A binder for this site on sarcosine oxidase subunit gamma from Nitratireductor sp. faces a chemical problem: it must cover a largely nonpolar helical surface, where aromatic rings alternate with very small side chains, while satisfying the few exposed polar groups. All structures and binding outcomes here are computed, not measured.

Target sequence: MADDPKSYDASTKWSPLPVWSDATMDGEGYSVRPVDGLCRLLVSGKTDAAIKAAMPRHKPVGFMGVTADENAVLQVARDRVLMVCAKPLDLAPGWHKAGYAVSPADDAWMCLELKGDNRLDMLAQGTSLDPRSASASAMVQFAGVGCLVHQTNDGRILLHVETGQAAYLWTWFAGAGL

Starting minibinder, 68 residues: SEAKRVLRNLLAHLQGHPNDLELQQAIVEFAKAIRAADRAGDTERLRELEEEIRAFARRKGLDPDKPN

Here is the predicted structure of the unmutated complex.
């Protein structure tokens, strides 16, 4: 087993990927971890009516918009938001006569939390978009994949990525910070 | 560090192949090892990791000296 430590054989040496709920990545002046337990609804149409019904104390935020915590209404497009909440949202899937459609989205997205003194430097490596710009949409191409990005007032950047791209984004953070 | 450079080249290759789980797993594990060696000041381990990354890249048909 230790007889050939300089040789790499991916077929026999691979450990399983970390369990997402336990994963933490520490880099130079930053850390990344998944944020579990979030409920998500994708809402299209008259999104202001849906917000009043389900998350009335939240206003839609754009790229790097500031929220108090992970609970957020993320502007996806002019008439589409992703509602994110640490608790189940009481808004039924389907068409609502108030003019909006609700789709369950819990499993479609994963959230990565980026924090640390170098978090803005890491953000700048993944996108050229200026976080101080007033942007109506939270959607950005980050590290080559689409992410909905906001920040908390306690210094965490929250990146929501489609589930199929989460392992790539995790890997990007592992390599980019070197 | 040469180990860091060749690893970043693998990451660039992954961007074009985001569903390659073997490549993704390799990059995560190599990055962990490089951080540990760098933190310990273990330059011999860094040299070993560079060679391991190069060997892995060649087995995958990737050029460890180019980002694409």
């Amino acid at each position: 087993m230790a007889d050939d430590p300089k040789s790499y054989d991916a077929s026999t040496k691979w450990s399983p990927l970390p369990v997402w709920s336990d994963a933490t990545m520490d880099g130079e002046g930053y850390s990344v971890r998944p944020v579990d337990g979030l409920c998500r609804l994708l809402v299209s149409g008259k999104t202001d009516a849906a917000i009043k019904a389900a998350m009335p104390r939240h206003k839609p935020v754009g790229f790097m918009g500031v929220t108090a915590d992970e609970n957020a209404v993320l502007q996806v497009a002019r008439d589409r938001v992703l509602m994110v909440c640490a608790k189940p949202l009481d808004l039924a899937p389907g068409w609502h006569k108030a003019g909006y459609a609700v789709s369950p989205a819990d499993d479609a997205w994963m959230c990565l939390e980026l924090k640390g003194d170098n978090r803005l430097d890491m953000l700048a490596q993944g996108t050229s978009l200026d976080p101080r710009s007033a942007s109506a949409s939270a959607m950005v191409q980050f590290a080559g994949v689409g992410c909905l990005v906001h920040q908390t007032n306690d210094g965490r950047i929250l990146l929501h990525v489609e589930t199929g791209q989460a392992a790539y984004l995790w890997t990007w953070f592992a390599g980019a910070g070197l | 560090s040469e180990a860091k450079r060749v690893l970043r080249n693998l990451l660039a290759h992954l961007q074009g192949h985001p569903n390659d789980l073997e490549l993704q797993q390799a990059i995560v594990e190599f990055a962990k090892a490089i951080r540990a060696a760098d933190r310990a000041g273990d330059t011999e381990r860094l040299r070993e990791l560079e060679e391991e990354i190069r060997a892995f890249a060649r087995r995958k048909g990737l050029d460890p000296d180019k980002p694409n």

Initially, binder helices 1 and 2 lie against the target's final helix, with binder Leu11, Leu14, Ile27 and Val28 around target Thr171. Each candidate makes replacements in the incumbent, the best design so far.

## Candidate 1

Q: What would you expect F30L to do to binding strength?

A: Probably strengthen it, and the replacement is kept. Neither side chain at this helix 2 position steadily contacts the target, but the pose shifts. Binder Arg35 gains packing on target Gly27, while target Thr171 loses its contact with binder Leu11 and its hydrogen bond with binder Gln24. The smaller leucine may help indirectly, by changing how the helices settle.

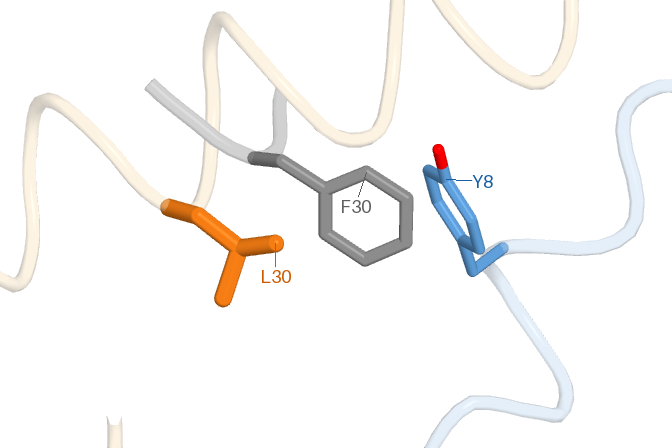
F30L near target Tyr8, with the old side chain gray, the new one orange and target residues blue. In every panel, a dashed line is a polar contact in that particular model; the text counts only contacts that most of the models share.

## Candidate 2

Q: Tighter or looser binding after E22I?

A: Much looser, the prediction says. Binder Glu22, early in helix 2, rests against target Ala10. With a nonpolar, branched isoleucine there, the complex cannot be placed reliably, so no new contacts are available to explain the loss.

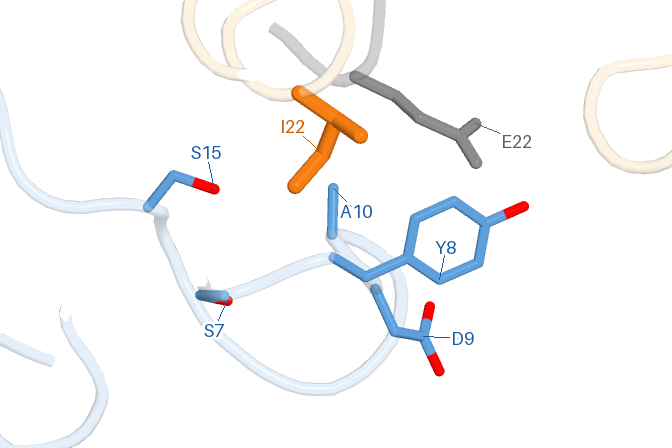
E22I beside target Tyr8, Asp9 and Ala10.

## Candidate 3

Q: By your best estimate, does Q25D strengthen, weaken or preserve binding?

A: Weakens, by this estimate. Binder Gln25 in helix 2 lies against target Tyr8, whereas aspartate only grazes target Pro16. Binder Leu11 regains target Thr171, but that apparently cannot compensate for a short, charged side chain leaving the ring.

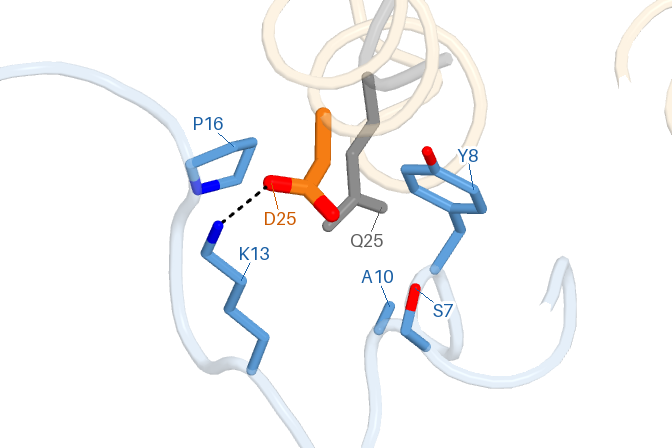
Q25D with target Tyr8 and Pro16.

## Candidate 4

Q: How would you characterise the binding outcome of E22I together with Q25R?

A: Improved predicted binding, and both replacements are carried forward. Binder position 22 trades its contact with target Ala10 for a faint one with Tyr8. Binder Arg25 keeps target Tyr8 and also reaches Leu17, plausibly through its long aliphatic stem. Binder Glu52 gains a hydrogen bond to target Tyr8. Since E22I alone fares badly, arginine makes the difference in that background, though whether it needs Ile22 is untested.

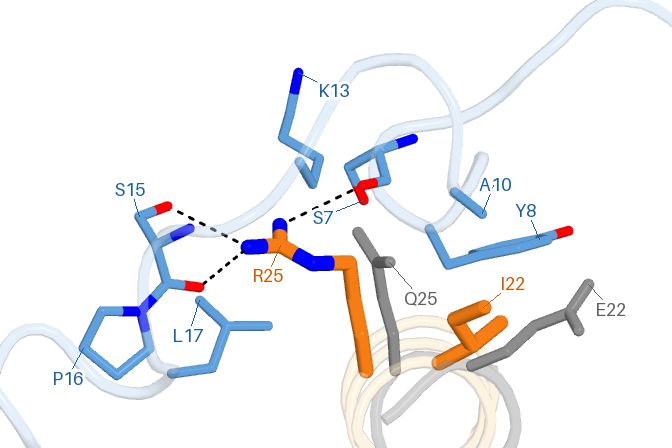
Q25R and E22I near target Tyr8, Ala10 and Leu17.

## Candidate 5

Q: Would ordering Q15E give me a better binder than I have now?

A: No, a worse one is predicted. Binder Gln15 in helix 1 touches both target Tyr168 and Trp172. Glutamate keeps the tryptophan and adds a hydrogen bond to it, but loses the tyrosine. Placing a charge among aromatic rings may cost more than that bond returns.

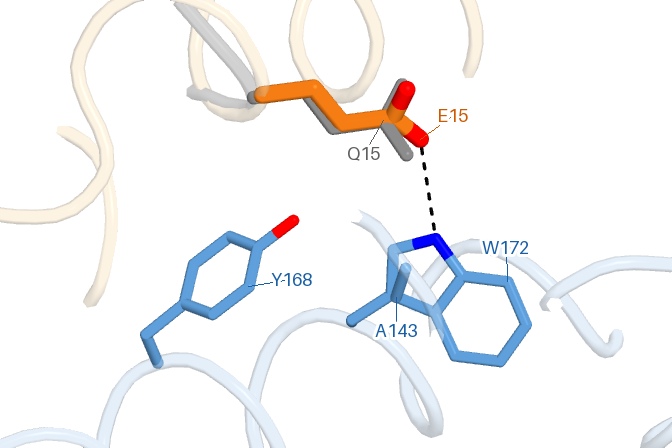
Q15E with target Tyr168 and Trp172.

## Candidate 6

Q: Were the binder to carry A26L, how would it fare against the incumbent?

A: Likely far worse. Alanine and leucine at this helix 2 position both contact target Tyr8. Farther along, however, binder Arg35 loses its hydrogen bond to the backbone of target Ala174 and its packing on Leu178. The added bulk may lever the helix away.

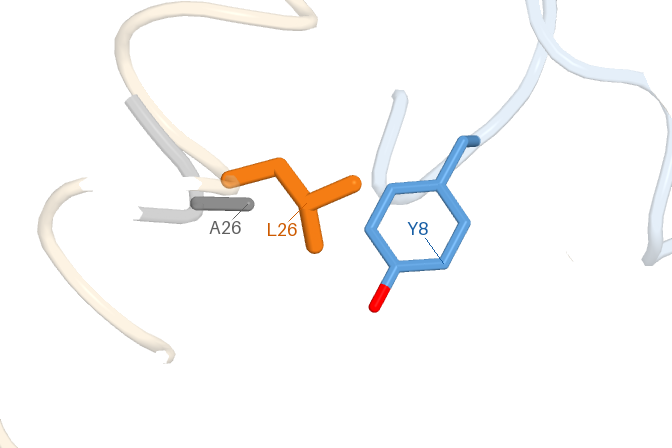
A26L beside target Tyr8.

## Candidate 7

Q: What would you expect E29P with E52I to do to binding?

A: Probably weaken it greatly. Binder Glu29 only brushes target Ser7 and Tyr8; proline sits more firmly on Tyr8 but tends to disrupt a helix. In helix 3, binder Glu52 contacts target Lys6 and hydrogen-bonds to Tyr8, and isoleucine does neither. The pose shifts, and either replacement could be responsible.

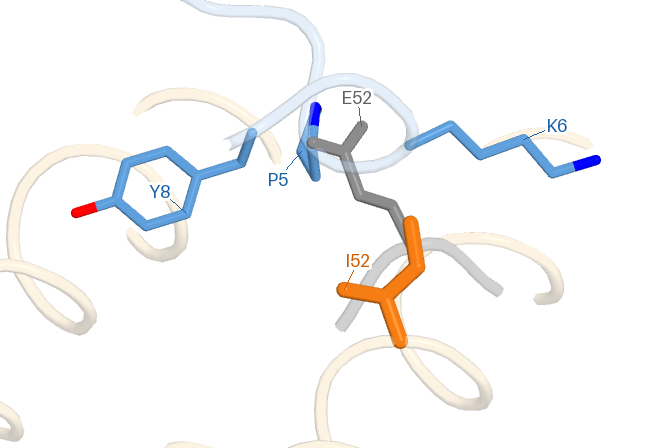
E52I near target Lys6 and Tyr8.

## Candidate 8

Q: Tighter or looser after Q24R and R25D?

A: Far looser, as modelled. In the incumbent's helix 2, Gln24 lies on target Ala167 and Thr171, and Arg25 on target Tyr8 and Leu17. The candidate finds no dependable pose. Aspartate at 25 also fares poorly in candidate 3, but its share cannot be separated here from that of the larger, charged Arg24.

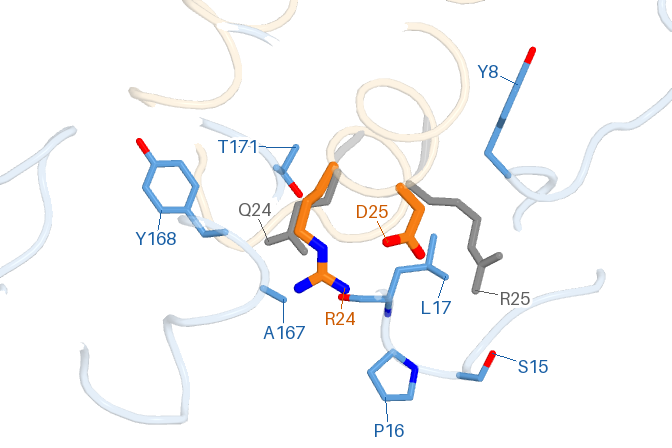
R25D and Q24R laid onto the earlier design's pose, near target Tyr8, Leu17, Ala167 and Thr171.

## Candidate 9

Q: Does L21V strengthen, weaken or preserve binding, by your estimate?

A: Preserves it, by this estimate, so the incumbent stays. Binder Leu21, at the start of helix 2, has no consistent target contact, while valine meets target Trp14. That extra nonpolar contact brings no clear advantage.

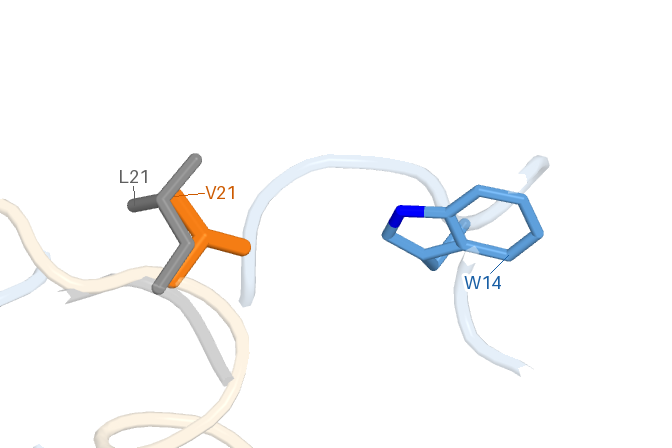
L21V beside target Trp14.

## Candidate 10

Q: How would you characterise the outcome of K32E?

A: Improved binding is predicted, and this becomes the incumbent. Neither lysine nor glutamate at this helix 2 position holds a contact with the target, so contacts do not explain the gain. The charge reversal might favor the binder's own fold or its longer-range electrostatics.

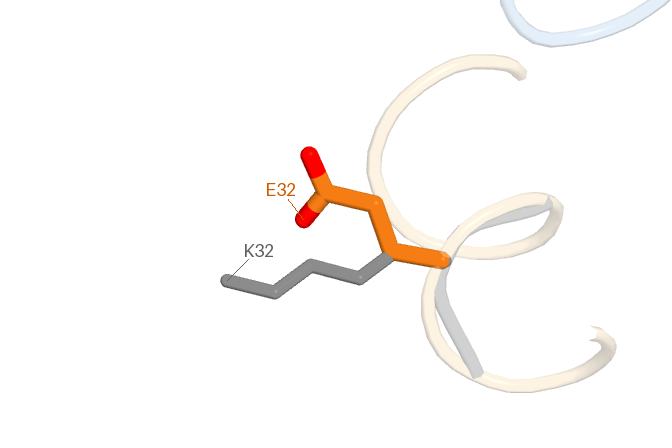
K32E, with no target residue close enough to be drawn.

## Candidate 11

Q: Would ordering F56Y give me a better binder?

A: No, the model expects a worse one. Both rings at this helix 3 position pack against target Tyr8, so the contacts offer no explanation. The added hydroxyl may be costly to bury.

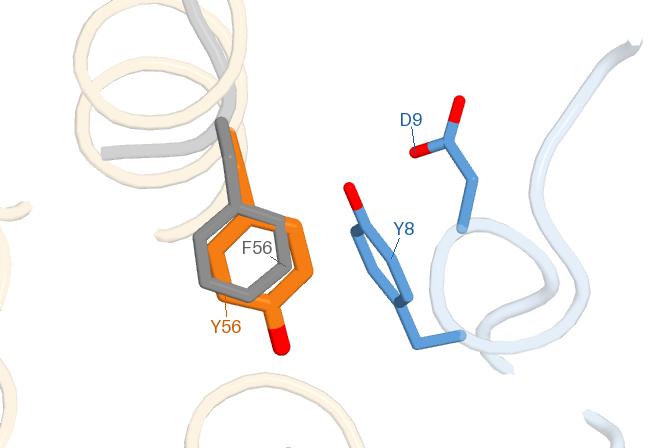
F56Y with target Tyr8 and Asp9.

## Candidate 12

Q: Were the present incumbent to carry L21V, how would it fare?

A: Likely on par, and leucine stays. Binder Leu21 now rests on target Trp14, while valine just skims target Ser15 and Leu17. Here the Trp14 contact is lost, and in candidate 9 it is gained, both with little effect, suggesting it contributes little.

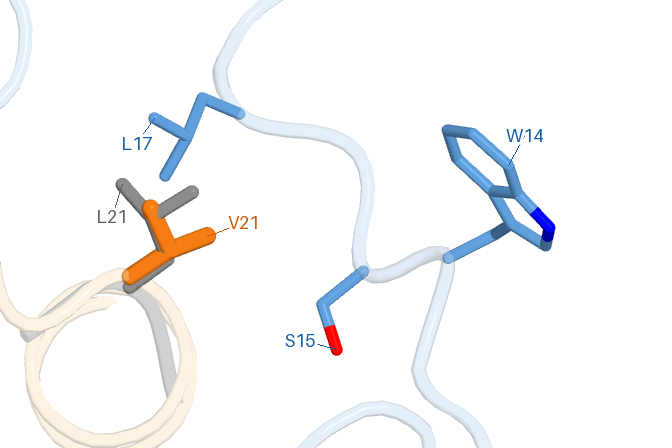
L21V near target Trp14, Ser15 and Leu17.

## Candidate 13

Q: What should I expect from E50D?

A: Probably much weaker binding. Neither acid at this helix 3 position steadily touches the target, yet binder Gln15, Pro18 and Arg25 lose contact with target Trp172, Tyr168 and Ser7, respectively. Aspartate suits helices less well than glutamate, so the effect may travel through the binder's fold.

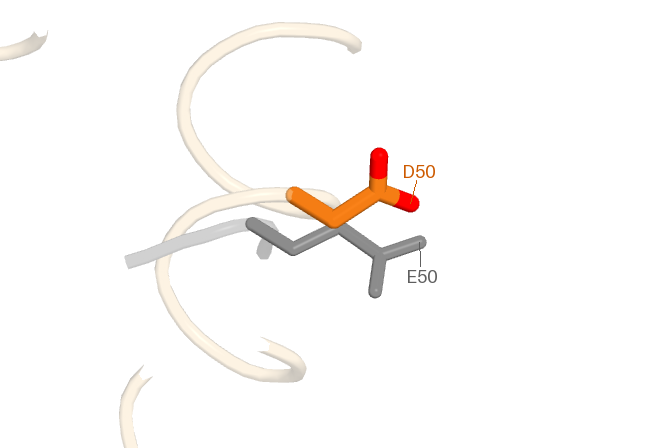
E50D, with no target residue near enough to be shown.

## Candidate 14

Q: Tighter or looser after L30F?

A: Looser, by prediction. Binder Leu30 now packs against target Tyr8, whereas phenylalanine only grazes Lys6. Target Ser7 loses its contact with binder Arg25 and its hydrogen bond with binder Glu29, and the salt bridge from binder Glu52 to target Lys6 disappears. As in candidate 1, leucine is preferred, perhaps because the ring fits poorly here.

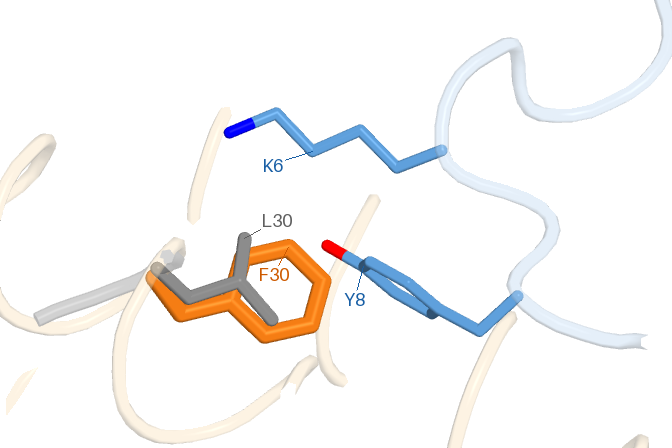
L30F with target Lys6 and Tyr8.

## Candidate 15

Q: What is your best estimate for R25H: stronger, weaker or preserved binding?

A: Much weaker, by this estimate. Binder Arg25 spans target Ser7, Tyr8 and Leu17. Histidine keeps Leu17, adds Trp14 and hydrogen-bonds to the backbone of target Ser15, but gives up Ser7 and Tyr8. As with aspartate in candidate 3, leaving Tyr8 appears costly.

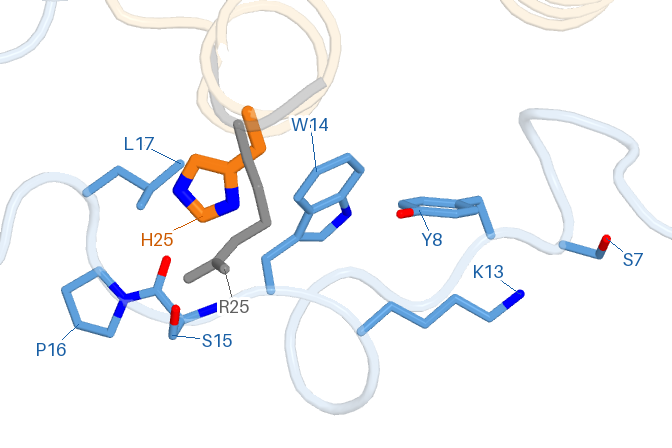
R25H among target Ser7, Tyr8, Trp14, Ser15 and Leu17.

## What this target wants

The best design is candidate 10, which carries E22I, Q25R, F30L and K32E. It has a confidently modelled interface and is predicted to bind far better than the start.

Final sequence: SEAKRVLRNLLAHLQGHPNDLILQRAIVELAEAIRAADRAGDTERLRELEEEIRAFARRKGLDPDKPN

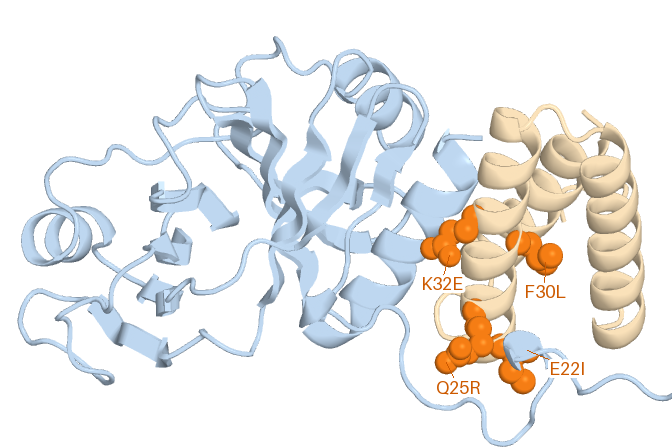
The final complex, with the target pale blue, the binder pale orange and side chains that differ from the start as orange spheres.

The predictions favor covering two patches. Along the target's final helix and tail, from Tyr168 to Leu178, nonpolar binder residues 7, 11, 14, 27, 28, 31 and 34 supply packing, while binder Arg8, Arg35 and Arg39 hydrogen-bond to target backbone there and at Asp26. These positions are not varied, so their roles rest on the model alone. Beside target Trp172, neutral glutamine is preferred to glutamate at binder position 15.

Around target Tyr8, the predictions favor a binder with a long arginine at 25, a small alanine at 26, leucine at 30 and phenylalanine at 56. Binder Glu29, Glu52 and Arg59 provide polar partners for target Ser7, Lys6 and Asp9, respectively. Position 21 accepts leucine or valine, and away from the interface glutamate is favored at 32 and 50.

The predictions argue against shorter side chains at binder position 25, added bulk at 26 or 30, a hydroxyl at 56, aspartate at 50, Ile22 without Arg25, and Pro29 paired with Ile52.